# Nanobody interface edits against a Bacteroidota STAS/SEC14 domain-containing protein

The target is a STAS/SEC14 domain-containing protein from Bacteroidota.

Target sequence, possibly one domain of the protein: MTQALEHHLSLSFGEITVYNDYVYTIMNEGITVQPNFNDILLAVAEIYYSDREFVYITHRINSYSIDPIIYLETSKIKNLKGFIAVCPNKSLIESFRVEKLFFNKPFAVYQTLDEALKYKEKLLSGEH

Starting nanobody, numbered sequentially along the chain: EVQLVESGGGLVQAGGSLRLSCVASGITLSNKMLAWYRQPPGNERDWVATIAEDKTAYADSVKGRFTVSRDNAKNTLYLQMNSLEPEDTATYYCWDLTDDIWGQGTLVTVSS

The predicted pose of the binder on its target:
């Protein structure tokens, strides 16, 4: 799957980059993800993914806070096939165990973006 | 000082139309991600519509009736509301998601 289309949004809480079949986010240092983030992601899905499936990939370069209950609403987004966190710090990967419980679709964590992109292809193909 | 100021709200009969404006000062709206939200009486703010570049998205409850648009020359975001229903009664807010700035809101009341 090629990265044929890119759109970049610089927002107050972080960066959102829109690729053909995934959305890629980096949250800013020290923010708390607010519940209205789901409205933003829903708008992105409607604007860029209305007729195709996509995967949400977040790259945890920075430290920030999120209430895991937000994932319940995120998992309801129609064309969203799964959530992938890229967490380079191996010692922090276990902390995602709680977050996974709140997301009602596939949720994976990898150390590298390359691994995340490979799993994205499996999700979009209907395979794991 | 950066401000977003909504106007155009008022009382309208069901089936009618209104056009809301959101005028920015201190920033330009071009290249921003902008949204309309509404807060019905006694309820939380609900998403209505979003515009980013030339692309738009709408909540299911307003699709086909509402149109969001932007006039960069006037530094203004618009919401055209047609076929209004009593359920559309709310205070309408504009939001610049890029800069995280909200307007003060404008009240729309739709009567039967």

All structures and outcomes here are computed predictions, not measurements, and real binding may differ.

## CDR2 and CDR3 along the target's helix and strand

The first design carries A52G in the binder's CDR2, where the alanine only grazes target I47 and Y48. The edit is predicted to be strongly deleterious, and the starting design is kept. The model no longer places the binder reliably, so new contacts cannot be read. Glycine may loosen the loop while removing what little nonpolar surface this position offers.

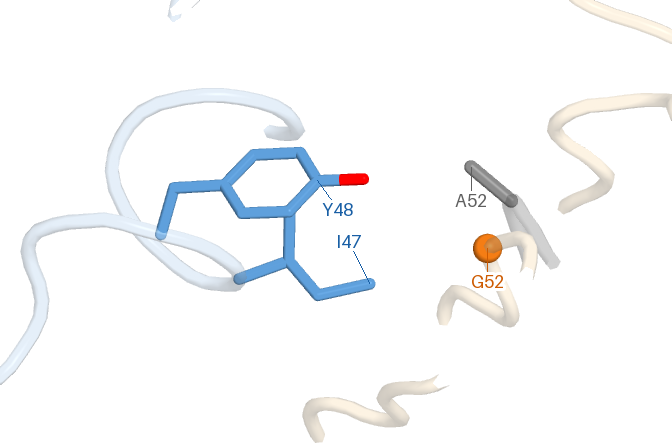
Binder edit A52G near target I47 and Y48, with the old side chain in gray, the new residue in orange and target residues in blue. The close-ups each come from a single predicted structure, whose polar contacts are dashed; the text counts only contacts that most of the models share.

T50R replaces a CDR2 threonine that rests against A43 and I47 on the target's helix. This design underperforms the start by a wide margin in silico and has no dependable binding mode. A long, charged arginine probably cannot fit where a short side chain meets a nonpolar helix face.

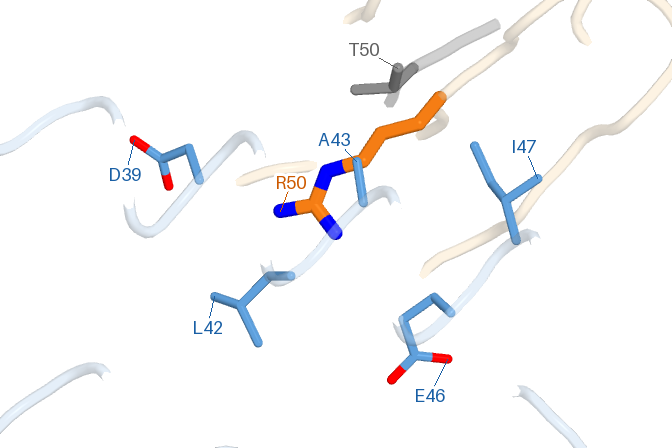
Binder edit T50R with target D39, L42, A43, E46 and I47.

In CDR3, D100H changes an aspartate that lies against S12, in a target loop. The modelled interface deteriorates sharply relative to the start, and the binder's position becomes uncertain. The bulk of the ring, the loss of negative charge or both may be responsible.

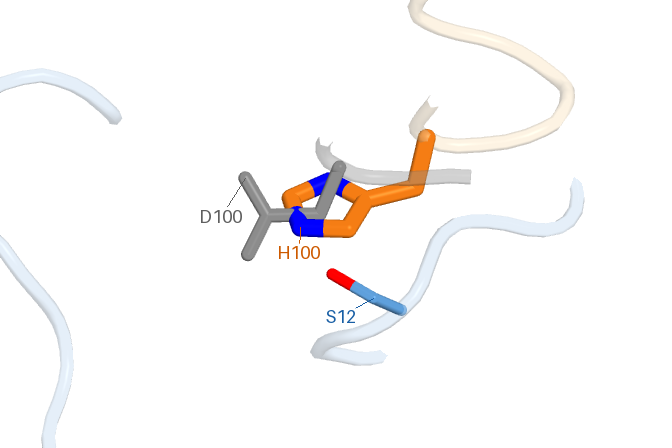
Binder edit D100H beside target S12.

Binder E53, in CDR2, leans on H7 of the target's strand and forms a hydrogen bond with it. E53L is predicted to be highly deleterious compared with the start, leaving no well-defined complex. Leucine's side chain cannot accept a hydrogen bond, which suggests that nonpolar contact alone is insufficient here.

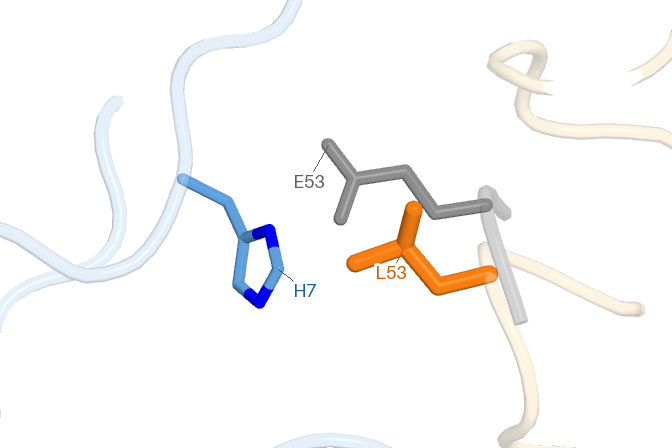
Binder edit E53L beside target H7.

A57S adds a hydroxyl to a CDR2 alanine nestled among target A43, E46 and I47. In silico, the design falls far below the start, which remains the best design so far. No reliable arrangement emerges. One plausible cost is the burial of a polar group without a hydrogen-bonding partner.

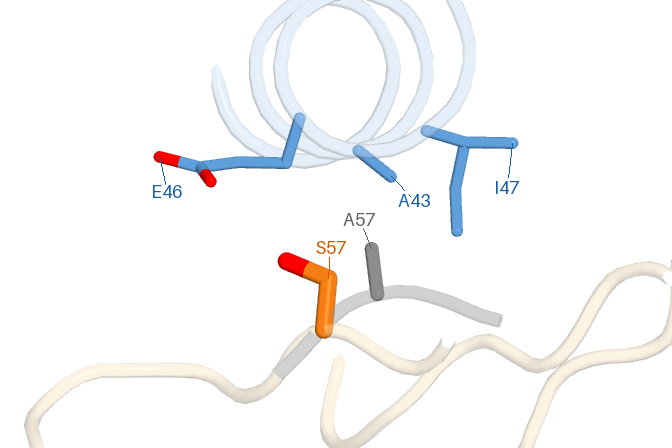
Binder edit A57S with target A43, E46 and I47.

## CDR2 around target I47

T56F puts an aromatic ring at a CDR2 position where threonine makes only glancing contact with target I47. Against the start, the modelled interface deteriorates severely, and the docking is unresolved. The old contact explains little, although a large ring could crowd the neighboring CDR2 residues that meet the helix.

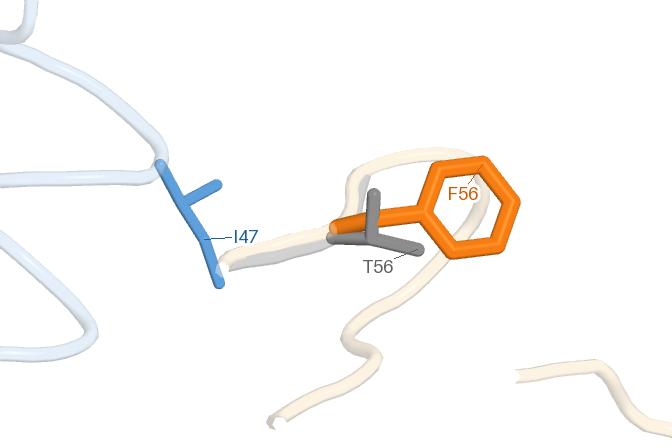
Binder edit T56F near target I47.

T56S removes a methyl group from the same threonine, at the fringe of target I47, and keeps the hydroxyl. This design outperforms the start in silico and becomes the best design so far, so T56S is carried forward. Serine touches I47 just as lightly, and the contacts do not explain the gain. A smaller, unbranched residue may let CDR2 settle more comfortably.

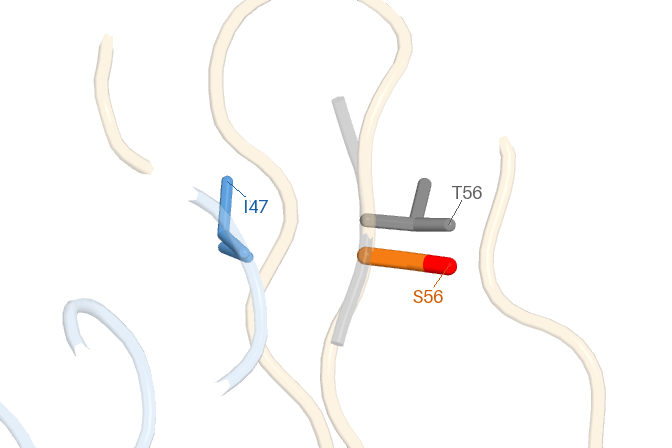
Binder edit T56S near target I47.

K55R exchanges one positive side chain for another at a CDR2 position that lies against target I47. Added to T56S, it is predicted to be strongly deleterious and is dropped. Arginine keeps the I47 contact and also reaches target Y48, so lost packing does not account for the result. Its broad guanidinium group may be harder to accommodate beside these largely nonpolar residues.

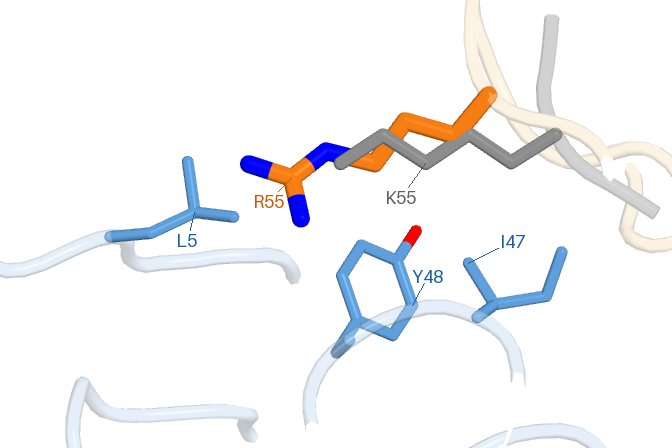
Binder edit K55R with target L5, I47 and Y48.

## CDR3 at the end of the target's strand

In the best design so far, binder D100 both contacts target S12 and forms a hydrogen bond with it. With D100M, the modelled interface deteriorates greatly, and the binder has no settled placement. Methionine, like histidine before it, takes away a compact carboxylate that seems suited to this polar spot.

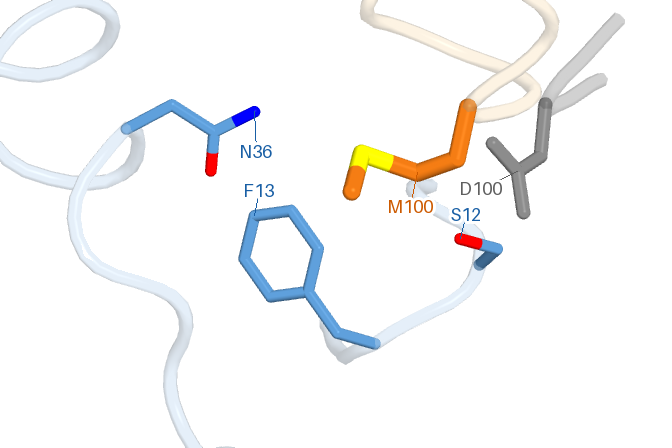
Binder edit D100M with target S12, F13 and N36.

T98V swaps a hydroxyl for a methyl on a CDR3 residue that brushes target S10 and L11. The design heavily underperforms the T56S design in silico and gives no trustworthy complex. Because valine and threonine are similar in shape, the hydroxyl probably matters, perhaps through solvation or support of the loop's conformation.

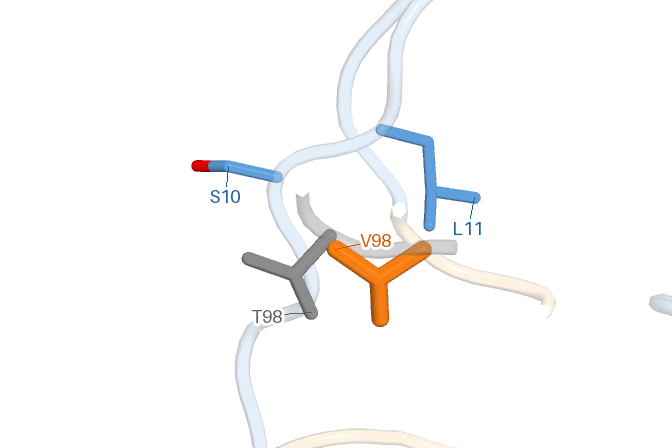
Binder edit T98V near target S10 and L11.

## CDR2 from position 53 to 57

S56R introduces a long, charged side chain where the binder's serine skims target I47. The predicted effect is strongly deleterious, and serine stays. Arginine still hardly meets I47, but contacts shift elsewhere: binder K55 gains target Y48, while binder W47 loses target D39 and binder A57 loses target A43. Together with T56F and T56S, this suggests that bulk at position 56 disturbs the binder's seating on the helix.

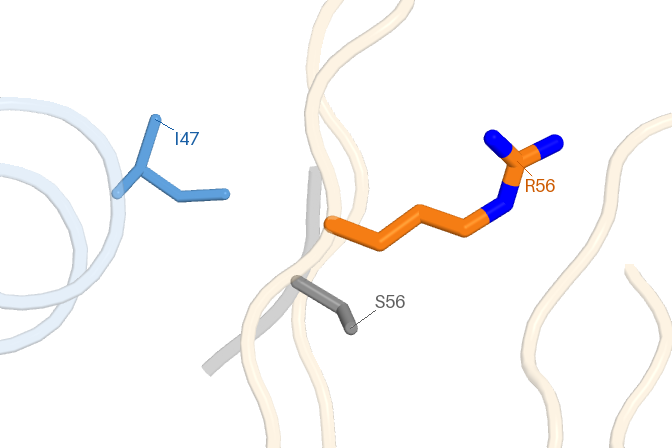
Binder edit S56R near target I47.

A57F enlarges the binder alanine that fits against target A43, E46 and I47. Relative to the best design so far, the modelled interface deteriorates drastically. The model cannot position the binder with confidence, probably because a phenyl ring needs much more room than the helix leaves.

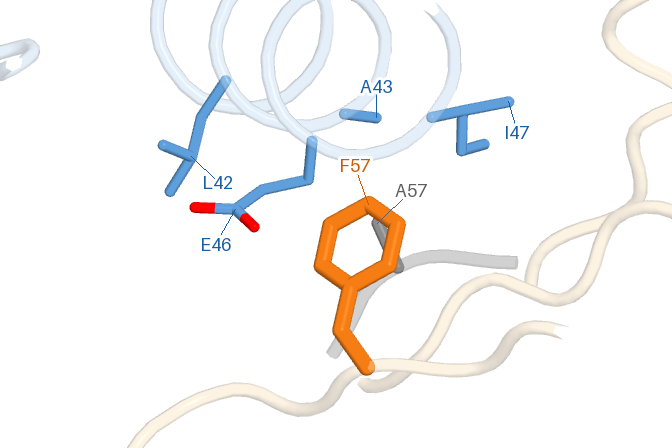
Binder edit A57F with target L42, A43, E46 and I47.

K55F replaces the binder lysine resting on target I47 with an uncharged aromatic residue. In silico, this design greatly underperforms the one with T56S alone, and its binding geometry is uncertain. With arginine also disfavored, the position may need lysine's slim, flexible chain, since neither positive charge nor hydrophobicity appears sufficient.

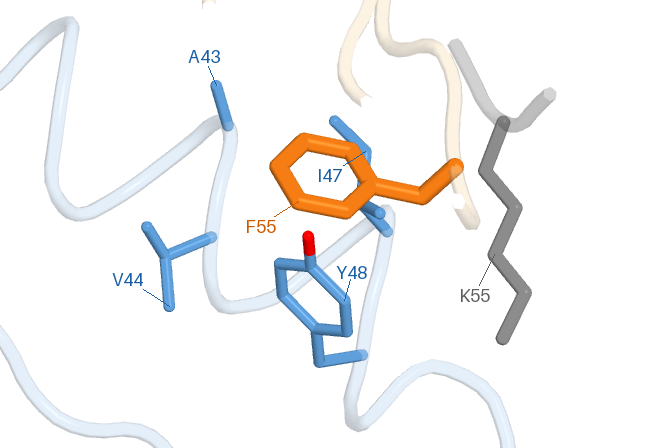
Binder edit K55F, laid onto the earlier design's pose, with target A43, V44, I47 and Y48.

E53K reverses the charge of a binder residue that, in the best design so far, only lightly meets target H7 and Y48. The edit is predicted to be very deleterious and is not kept. No convincing complex forms in the model. Lysine, like leucine, lacks the carboxylate that could accept hydrogen bonds from these target side chains, which may explain both results.

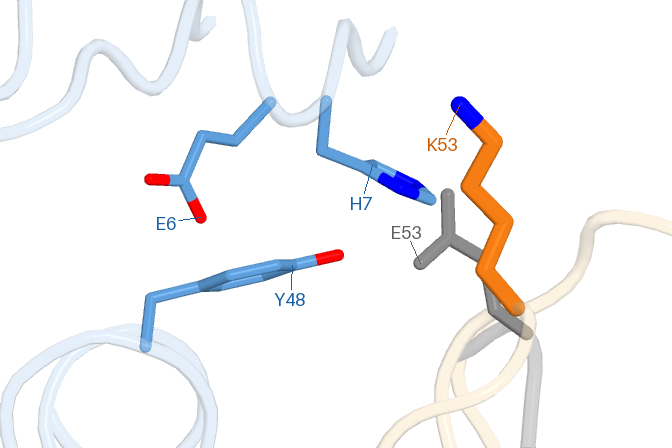
Binder edit E53K with target E6, H7 and Y48.

## Aliphatic side chains of CDR3 and CDR2

L97I moves the branch point of a CDR3 side chain that sits against I40 on the target's helix. The modelled interface improves, making T56S+L97I the best design so far. Isoleucine retains the I40 contact, and packing appears elsewhere that the preceding design lacks: binder M33 with target I40, binder Y37 with target D39, and binder W95 with target N36. The new shape seems to let its neighbors approach the helix more closely without sacrificing hydrophobicity.

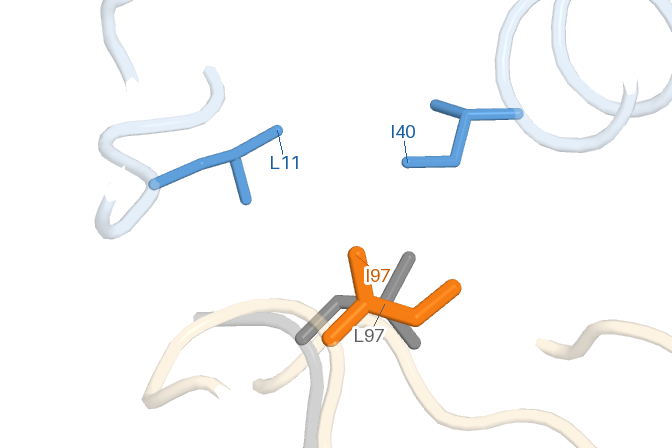
Binder edit L97I with target L11 and I40.

A57L places a branched aliphatic side chain where the binder's alanine meets target A43, E46 and I47. The design underperforms T56S+L97I by a large margin in silico, with no reliable docking. Serine, phenylalanine and leucine are all disfavored here, which points to a tight site suited to a methyl group.

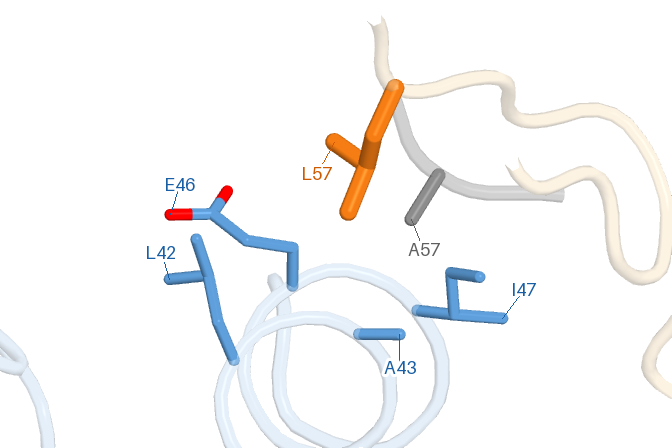
Binder edit A57L with target L42, A43, E46 and I47.

A52L extends the CDR2 alanine that just reaches target I47 and Y48. The edit is predicted to be beneficial and is carried forward, so A52L+T56S+L97I is now the best design so far. Leucine lies against target L9 on the strand and Y48 on the helix. It probably fills a nonpolar gap between them, consistent with the opposite effect of shrinking this residue to glycine.

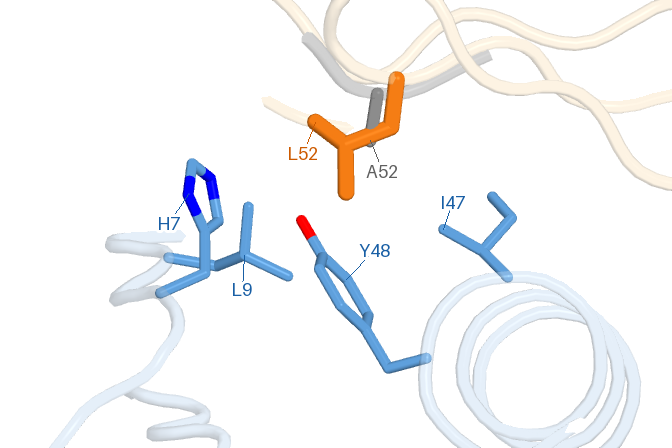
Binder edit A52L with target H7, L9, I47 and Y48.

## CDR3 opposite target L11 and S12

D100E keeps the charge but adds a methylene to the binder's aspartate, which now has only marginal contact with target S12. The modelled interface deteriorates steeply, and aspartate is retained. Glutamate presses against S12 and forms hydrogen bonds with its side chain and backbone, but binder L52 loses target L9 and binder T98 loses target L11. The extra reach may shift the binder, buying local hydrogen bonds at the expense of packing elsewhere.

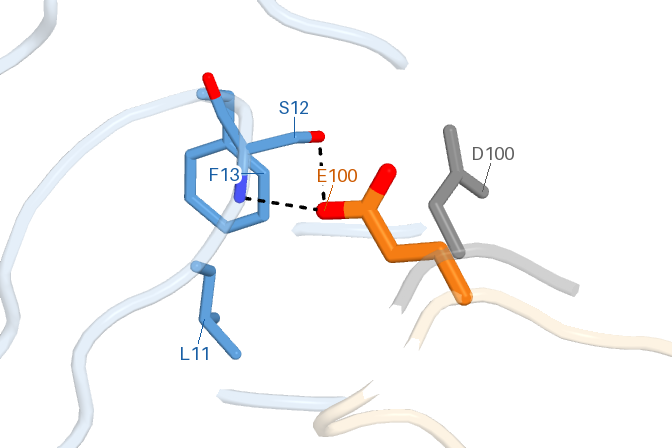
Binder edit D100E with target L11, S12 and F13.

T98S trims a methyl from the CDR3 threonine, which by now rests on target L11. The edit is predicted to be neutral, and the best design so far keeps its threonine. In place of the L11 contact, the serine's backbone forms a hydrogen bond with the backbone of target S12. These changes may offset each other, and the contrast with valine supports a role for the hydroxyl.

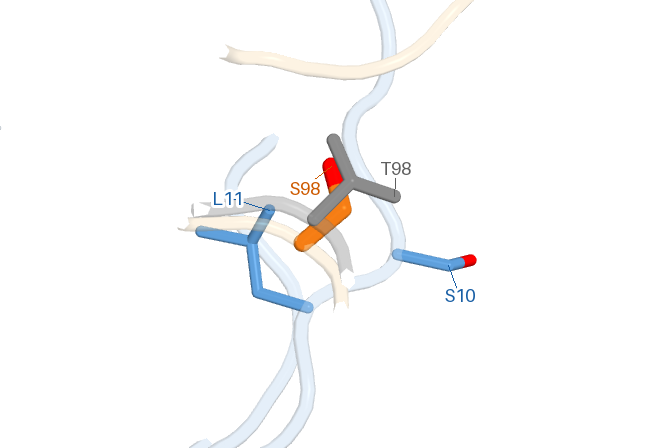
Binder edit T98S near target S10 and L11.

## The interface as a whole

The best design overall is A52L+T56S+L97I. It far outperforms the starting nanobody in silico, and its interface is predicted with confidence.

Final sequence: EVQLVESGGGLVQAGGSLRLSCVASGITLSNKMLAWYRQPPGNERDWVATILEDKSAYADSVKGRFTVSRDNAKNTLYLQMNSLEPEDTATYYCWDITDDIWGQGTLVTVSS

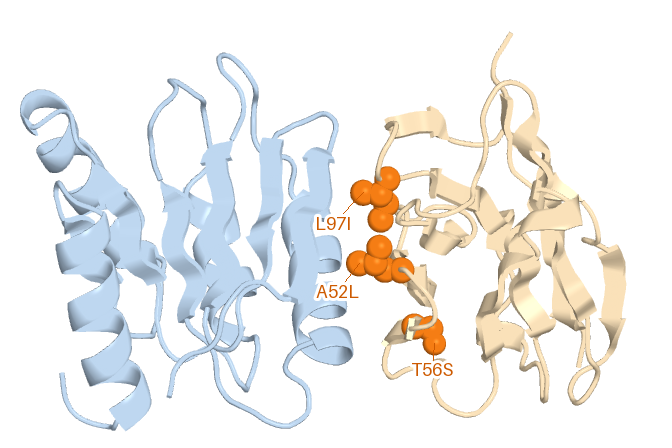
The whole final complex, with the target in pale blue, the binder in pale orange and side chains that differ from the start as orange spheres.

The predictions favor a binder that covers the target's helical surface from N36 to Y48 with closely fitted, mostly nonpolar side chains. Binder M33, W95 and I97 gather around target I40, with W95 also meeting target N36. Binder W47 spans target D39, L42 and A43, while binder T50 meets target A43. Polar framework contacts accompany this packing: a hydrogen bond from binder Y37 to target D39 and a salt bridge from binder K63 to target E46. Among these binder positions, only 50 and 97 are tested by edits, which favor threonine over arginine and isoleucine over leucine, respectively.

Elsewhere in CDR2, the predictions favor leucine at 52 to bridge target L9 and Y48, and glutamate at 53 to form hydrogen bonds with target H7 and Y48. Lysine is preferred at 55 against target I47, with a small serine at 56 and alanine at 57, tight against the helix. In CDR3, they favor a small hydroxyl-bearing residue at 98 near target L11 and a short, acidic aspartate at 100 near target S12.

The changes to avoid, according to the model, are added bulk at binder positions 50, 56 and 57, a hydroxyl at 57, glycine at 52 and broad side chains at 55. Losing the carboxylate at 53 or 100, or the hydroxyl at 98, is also disfavored, as is lengthening residue 100 for hydrogen bonds that come at the cost of packing on the target's strand.